Mutations in an antibody Fv designed against a BFD-like [2Fe-2S]-binding domain

The target was a BFD-like [2Fe-2S]-binding domain-containing protein from Eubacteriales.

Target sequence: MSLEKEEYIKVRQAMQEGARTIPDIEQMTDIVIGDNDHARKIEEVLENACRCGKVSYDTVVDAVKNGCDTLEKVEEATGAGTHCGRCHKLLERIIADNK

Starting VH and VL, each numbered sequentially: VH: QVQLVQSGAEVKKPGSSVKVSCKASGGSISNNRTSWVRQAPGQGLEWMGWIHPKFGTINYAQKFQGRVIITADESSNTAYMELNSLKSEDTAVYYCAKTVYERDPRNPNDSYSVIAIWGQGTMVTVSS VL: DIVLTQTPLSLPVSLGDQASISCRSSQSLLHVDGNTYLHWYLQKPGQSPKLLIYKVSNRASGVPDRFSGSGSGTDFTLKISRVEAEDLGVYFCSQTLYSAYVTFGAGTKLELK

Computed backbone of the complex, before any changes:
């Protein structure tokens, strides 16, 4: 089962602020992780840059390191951000952190 | 450097309550969890619960659920633990302990969160 | 509940000996993030516990390299290559696999013969 909508939003917002790991999520949010299934759902969110386009975080990082230094270049190279637009803030953060 | 200074030793009668304070200096209690851990004479460490003051989140060990109340006052930089319905087996040293969070921005996979800063302990003796 | 079982409960040594302390967990401490959340503390006589090793093998700041941690899954070991007088005390393993709960082992008393 997927992460609850409220927690999903909190995890995505934390990622826009630089969260990458479970300890980061625990530090930056009020989420309390009580079991493996809960941790797995959060880790799945952390691994994705764009859910709708099915683009992983690492795929975007690699694109940025290879010269995709604008949102348009990242969208063209990876497909991230081209379906729903909800991930644009995170994509901008990844570009800023990795260019 | 963060230091935790706890309130003084207490002698209590069975059935009463105790409230132990834990004041932080050199850093805020707001941004990390503070745990309470007790140690009966000659025994091991027993985790009781934690509070994260910034988020107002609290979690208790099942053994103490219903008897322990953990609170924090961010303005005084102090955490508190209250244990109710005291019994002789509650005689112990009570520690507050603060979680330390570390993240290397250049290597974010090395982040961790671990209890690392301990108060000096508060002896609570429960006797008739 | 995650139970940590330490052996031995008492470990008599002479100064200069190697010492080895075991911690066994009732379930794997390997987290979905790839880390293993098993830690070691030393409590010297009359003192509060001090963090010695975090995440199996990482020495805390100021901890001498004669201390080493190893293990995986459910079985963990703390080794002291050459025991010094300042190493005497009680060693506890601890787990933080799920951030909601913390558990400690019963302790191993390292003491002179």
């Amino acid at each position: 089962m997927s992460l609850e909508k409220e927690e999903y939003i909190k995890v995505r917002q934390a990622m826009q602020e630089g969260a990458r790991t479970i300890p980061d999520i625990e530090q930056m949010t009020d989420i309390v992780i009580g079991d493996n299934d809960h941790a797995r759902k959060i880790e799945e969110v952390l691994e994705n840059a764009c859910r709708c386009g099915k683009v992983s975080y690492d795929t975007v990082v690699d694109a940025v390191k290879n010269g995709c230094d604008t949102l348009e270049k990242v969208e063209e190279a990876t497909g991230a951000g081209t379906h729903c637009g909800r991930c644009h803030k995170l994509l901008e953060r990844i570009i800023a952190d990795n260019k | 450097q963060v230091q935790l200074v706890q309130s003084g030793a207490e002698v209590k009668k069975p059935g009463s309550s105790v409230k132990v304070s834990c004041k932080a200096s050199g850093g805020s209690i707001s941004n990390n969890r503070t745990s309470w851990v007790r140690q009966a004479p000659g025994q091991g460490l027993e985790w009781m619960g934690w509070i994260h003051p910034k988020f107002g989140t609290i979690n208790y060990a099942q053994k103490f659920q219903g008897r322990v109340i953990i609170t924090a006052d961010e303005s005084s930089n102090t955490a508190y633990m209250e244990l109710n319905s005291l019994k002789s087996e509650d005689t112990a040293v009570y520690y507050c302990a603060k979680t330390v969070y570390e993240r290397d921005p250049r290597n974010p996979n090395d982040s961790y969160s671990v209890i690392a800063i301990w108060g000096q302990g508060t002896m609570v003796t429960v006797s008739s | 509940d995650i139970v940590l079982t330490q052996t031995p409960l008492s470990l008599p040594v002479s100064l200069g000996d190697q010492a080895s302390i075991s911690c066994r967990s009732s379930q794997s401490l390997l987290h979905v993030d790839g880390n293993t959340y098993l830690h070691w503390y030393l409590q010297k006589p009359g003192q509060s516990p001090k963090l010695l090793i975090y995440k199996v093998s990482n020495r805390a700041s100021g901890v001498p390299d004669r201390f080493s941690g190893s293990g995986s899954g459910t079985d963990f070991t703390l080794k002291i290559s050459r025991v010094e007088a300042e190493d005497l005390g009680v060693y506890f393993c601890s787990q933080t696999l799920y951030s909601a709960y913390v558990t400690f082992g019963a302790g191993t008393k390292l003491e002179l013969k």

None of these binders was made or tested, and all structures and binding effects are predictions.

The first mutant combined VH Trp50Leu, VL Val32Leu and VL Ser99Asp. VH Trp50 had rested against target Val32, VL Val32 against target Ala39 and Arg40, and VL Ser99 had hydrogen-bonded to target Glu26. Predicted binding was far weaker than for the starting design, which remained the working design. The mutant could not be placed reliably. A carboxylate beside Glu26 may have been repelled, but no mutation was isolated.

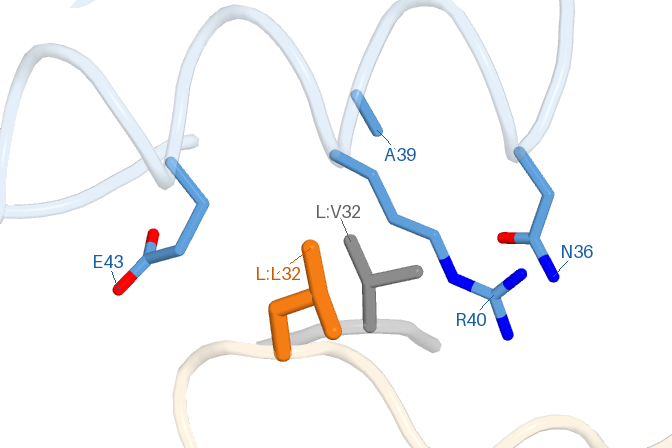
VL Val32Leu near target Asn36, Ala39, Arg40 and Glu43, with the old side chain gray, the new one orange and target residues blue. Each close-up shows one of several predicted models, with close polar atoms joined by dashes; the text follows the consensus of the predictions, so the two can differ.

VH Asn31Thr changed a CDR-H1 residue whose backbone hydrogen-bonded to target Gln27. The modelled interaction was essentially unchanged, and Asn stayed. Threonine kept the bond, as suits a contact made through the main chain.

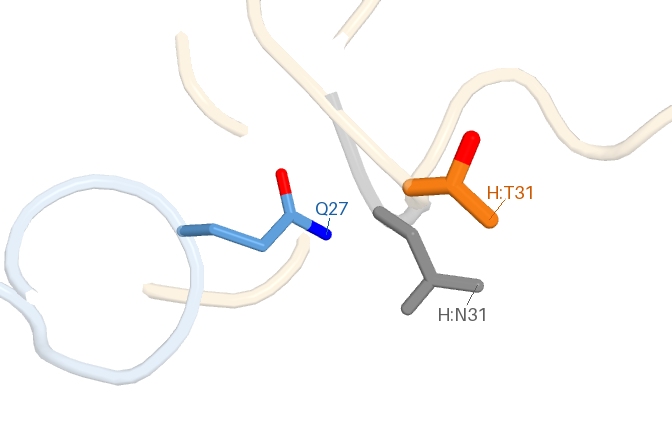
VH Asn31Thr beside target Gln27.

In CDR-H3, VH Ser111Leu replaced a hydrogen-bond partner of target Thr21. This mutant underperformed in silico and was dropped. Its binding geometry was uncertain, but leucine is bulkier and lacks a hydroxyl, so probably suited this polar contact poorly.

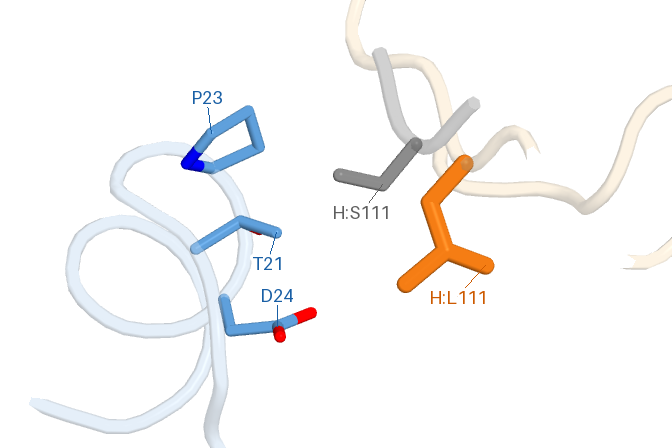
VH Ser111Leu with target Thr21, Pro23 and Asp24.

VH Phe55His altered a CDR-H2 ring lying against target Gln27, Met28, Thr29 and Asp30. Predicted binding was about the same, and Phe was retained. Histidine lost the Met28 contact but hydrogen-bonded to the backbone of Gln27 and Thr29, perhaps trading nonpolar contact for polar contact evenly.

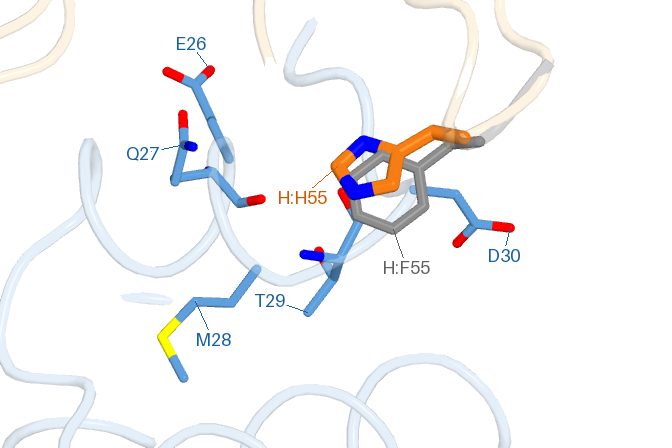
VH Phe55His against target Glu26 through Asp30.

VL Tyr37Thr removed a CDR-L1 ring that only grazed target Pro23. The mutant performed comparably in silico and was not adopted. Threonine made no lasting contact, while VL Tyr101 gained one with target Gly34 and VH Phe55 lost one with target Gln27. The ring apparently contributed little.

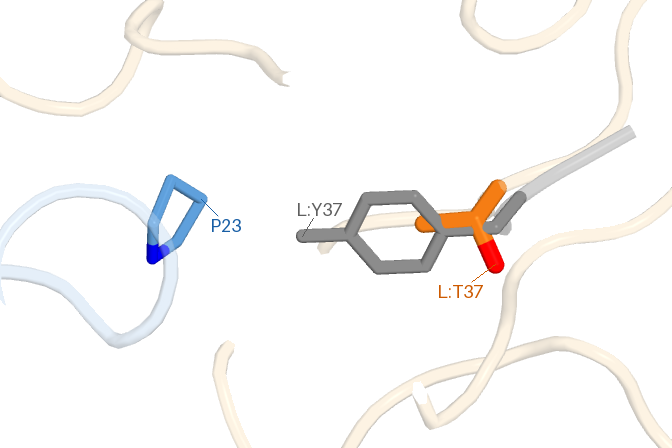
VL Tyr37Thr near target Pro23.

VH Tyr112Arg, VL Val32Phe and VL Tyr98Leu came together. VH Tyr112 had brushed target Pro23, and VL Val32 had met target Ala39 and Arg40. VL Tyr98 had covered target Gly34, Asp35 and Asn36, hydrogen-bonding to the last. The mutant was expected to be a much weaker binder and was discarded. No dependable arrangement emerged. Crowding at VL 32 and loss of the Tyr98 contacts were plausible causes, but could not be separated.

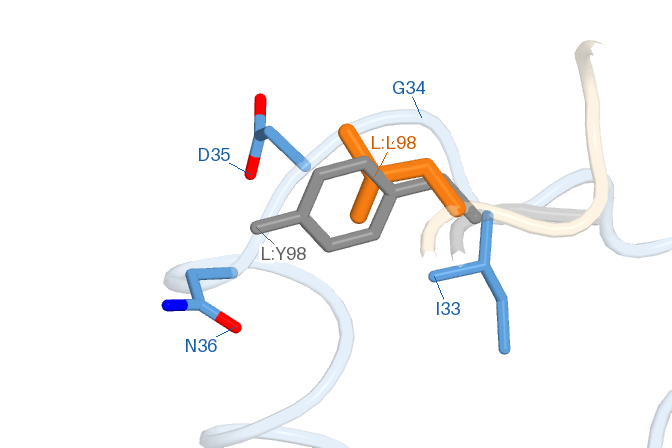
VL Tyr98Leu, laid onto the earlier design's pose, with target Ile33 through Asn36.

VL Asp33Asn neutralized a CDR-L1 residue in marginal contact with target Ile22, Pro23 and Glu43. The modelled interaction got weaker, so Asp stayed. The mutant's placement was uncertain, and the original contacts did not explain the loss.

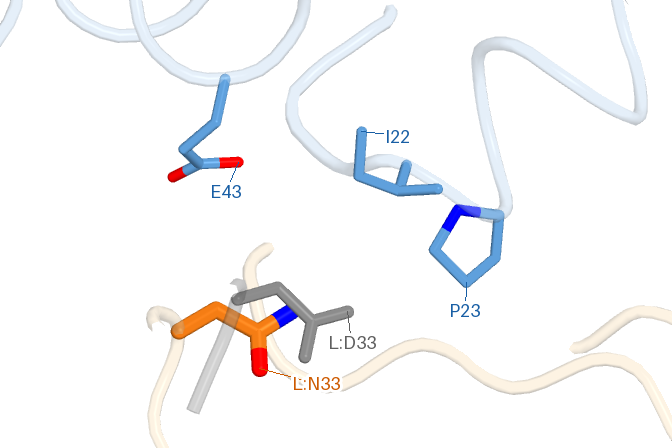
VL Asp33Asn, laid onto the earlier design's pose, near target Ile22, Pro23 and Glu43.

VH Arg33Tyr exchanged a CDR-H1 residue that had only skimmed target Ile31. Predicted binding was weaker, and the mutation was set aside. No trustworthy pose was found. With target Glu26 nearby, the positive charge may have mattered more than that faint contact suggested.

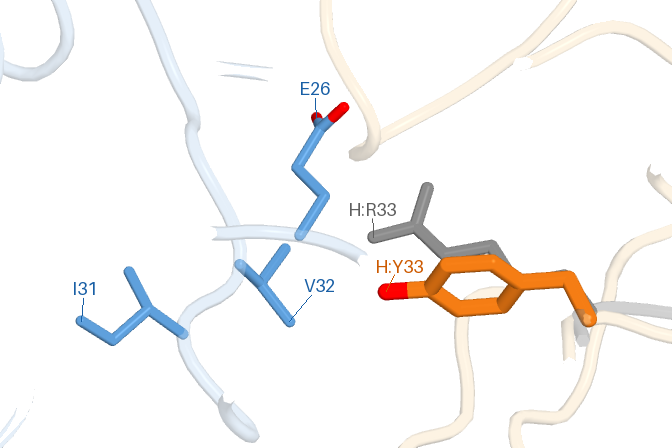
VH Arg33Tyr with target Glu26, Ile31 and Val32.

VH Arg103Tyr replaced a CDR-H3 arginine that lay against target Asp24, formed a salt bridge with it and hydrogen-bonded to the backbone of target Gly18. The mutant underperformed badly in silico, and Arg was kept. Its orientation was unresolved. Tyrosine probably could not stand in for a long cationic group serving both a carboxylate and a backbone carbonyl.

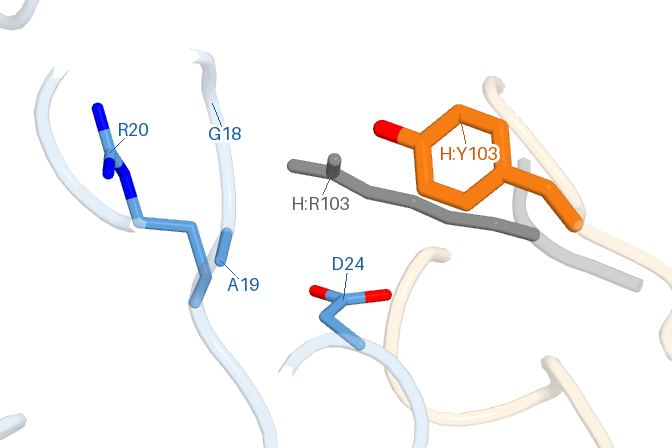
VH Arg103Tyr with target Gly18, Ala19, Arg20 and Asp24.

VL Ala100Lys lengthened a CDR-L3 residue that had lightly touched the target loop at Val32, Ile33 and Gly34. Predicted binding was stronger, and this became the working design. Lysine lay along Val32 and Gly34 and made a main-chain hydrogen bond with Ile33. VL Ser99 also bonded to the Ile33 backbone, and VH Ser111 to target Asp24. Lysine formed no salt bridge, so the gain more likely came from its aliphatic stem and a closer fit between the loops.

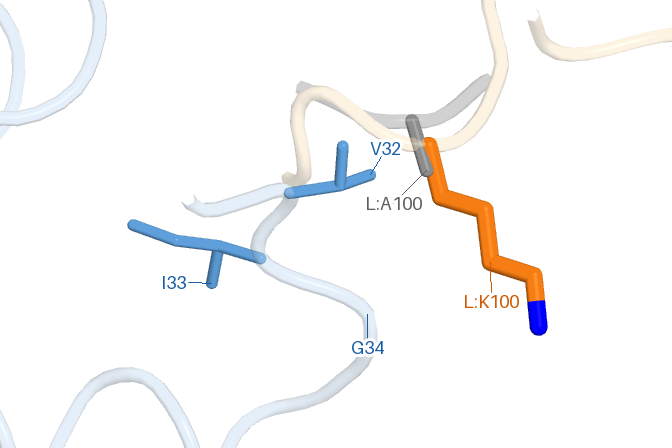
VL Ala100Lys along target Val32, Ile33 and Gly34.

VH His52Lys, Asn59Ile and Thr99Trp were then added together. His52 had glanced off target Glu26 and Gln27, Asn59 had just reached target Val32, and Thr99 had no consistent target contact. The mutant outperformed the working design in silico, and all three mutations were carried forward. Lys52 hydrogen-bonded to the backbone of target Glu26 and Thr29, Ile59 settled against target Val32, and Trp99 still made no stable contact. VL Ser99 lost its bonds to target Ile33, and VL Val32 a contact with target Glu43. Covering the valine with a hydrophobic side chain may have helped, though the credit belonged to the set.

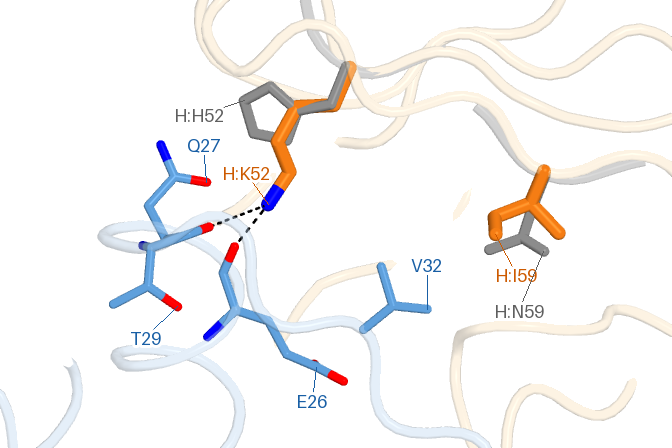
VH His52Lys and Asn59Ile with target Glu26, Gln27, Thr29 and Val32.

VH Asn109Ser shortened a CDR-H3 residue at the fringe of target Arg20 and Thr21. Predicted binding hardly moved, and Asn remained. Serine only brushed Thr21, and VL Tyr98 lost its hydrogen bond to target Asn36, suggesting that this bond was dispensable.

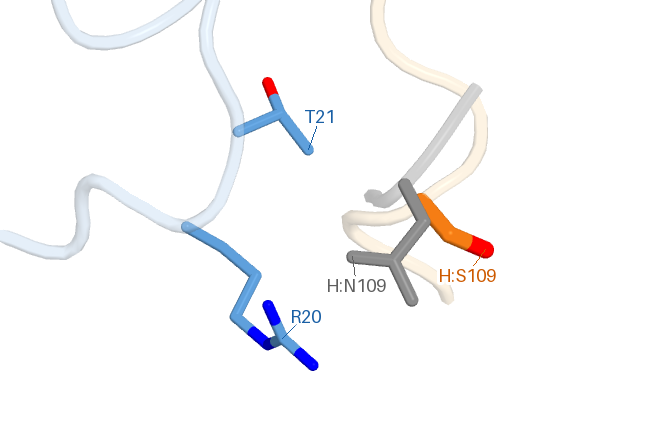
VH Asn109Ser near target Arg20 and Thr21.

VL His31Leu changed a CDR-L1 residue seated against target Ile22. The modelled interaction got stronger, and the mutant became the working design. Leucine touched both Ile22 and target Ala39, and VL Val32 regained target Glu43, although VL Tyr98 lost its Asn36 hydrogen bond. An aliphatic side chain probably matched these nonpolar helix residues better than a polar imidazole did.

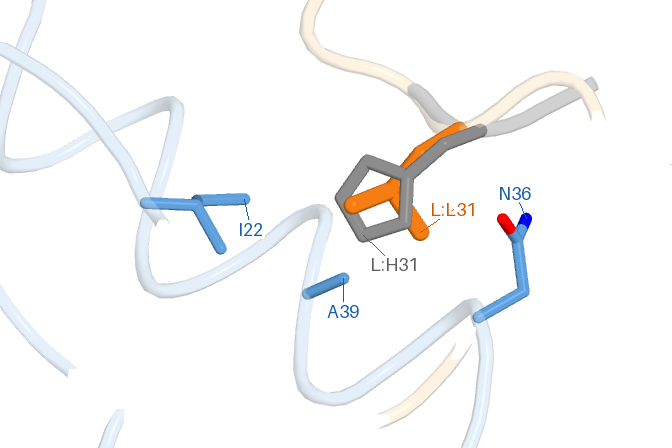
VL His31Leu with target Ile22, Asn36 and Ala39.

VH Lys52Asn replaced the lysine bonded to the backbone of target Glu26 and Thr29. The mutant was expected to bind about equally well, and Lys stayed. Asparagine made only faint contact with Glu26, and VH Ile59 lost its contact with target Val32. Neither lost interaction therefore seemed essential, leaving the earlier triple mutant's gain unexplained.

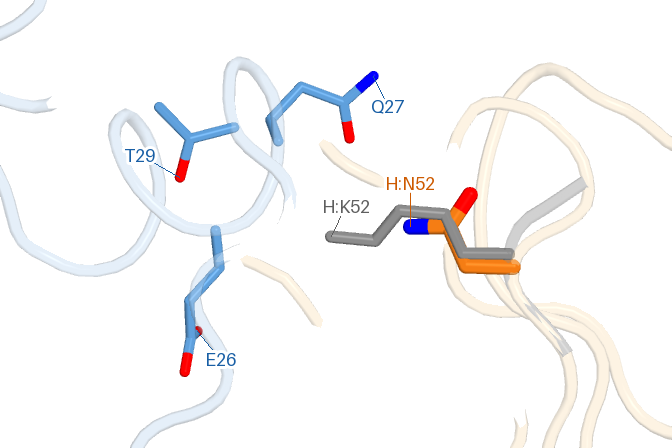
VH Lys52Asn with target Glu26, Gln27 and Thr29.

Another mutant joined VH Arg103Glu, VH Ser113Gln and VL Tyr98Val. In the working design, Arg103 bonded to the backbone of target Gly18, Ser113 grazed target Pro23, and Tyr98 covered target Gly34 through Asn36. Predicted binding was weaker, and none was adopted. Glu103 made no persistent contact, Gln113 hydrogen-bonded to the Pro23 backbone, and Val98 lay against target Ile33 through Asp35. VL Leu31 and the VL Val32 backbone picked up target Asn36. Charge reversal near target Asp24 was a likely cost, consistent with Arg103Tyr, but was not isolated.

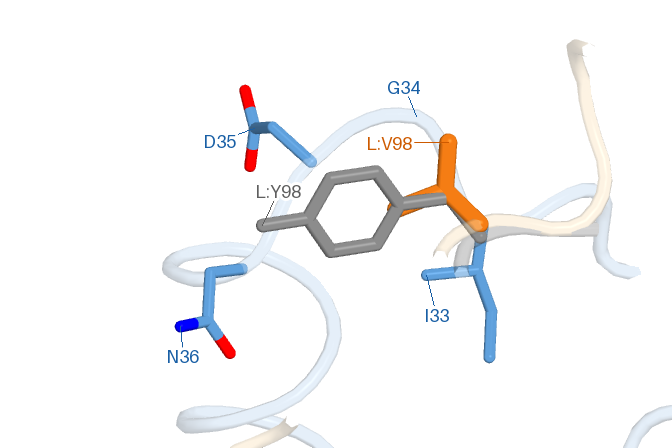
VL Tyr98Val with target Ile33 through Asn36.

The best design overall carried VH His52Lys, Asn59Ile and Thr99Trp with VL His31Leu and Ala100Lys. It was expected to be a far stronger binder than the starting design, though its modelled interface was only moderately certain.

Final sequence: VH: QVQLVQSGAEVKKPGSSVKVSCKASGGSISNNRTSWVRQAPGQGLEWMGWIKPKFGTIIYAQKFQGRVIITADESSNTAYMELNSLKSEDTAVYYCAKWVYERDPRNPNDSYSVIAIWGQGTMVTVSS VL: DIVLTQTPLSLPVSLGDQASISCRSSQSLLLVDGNTYLHWYLQKPGQSPKLLIYKVSNRASGVPDRFSGSGSGTDFTLKISRVEAEDLGVYFCSQTLYSKYVTFGAGTKLELK

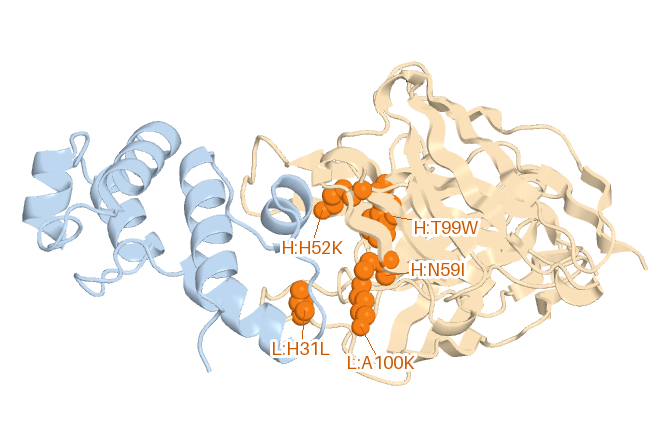
The final complex, with the target pale blue, the binder pale orange and side chains differing from the start as orange spheres.

The predictions favored a binder that combined nonpolar cover with polar contacts to the target's acidic helix. Leucine at VL 31 suited target Ile22 and Ala39, and lysine at VL 100 suited the target's Val32 to Gly34 loop, where VH Trp50 and Ile59 also met Val32. On the polar side, they favored arginine at VH 33, which ended in a salt bridge with target Glu26, arginine at VH 103 for the target's Gly18 backbone, and a small hydroxyl at VH 111 for target Thr21 and Asp24. VH Tyr101 lay against target Pro23, Asp24 and Gln27 but was never varied. VH 31, 52, 55 and 109 and VL 37 tolerated the alternatives tried.

The changes to avoid, by these predictions, were tyrosine for either arginine, leucine at VH 111 and asparagine at VL 33. Enlarging VL Val32, shrinking VH Trp50 or VL Tyr98, and adding acids near target Asp24 or Glu26 were also disfavored, though only in combination with other mutations.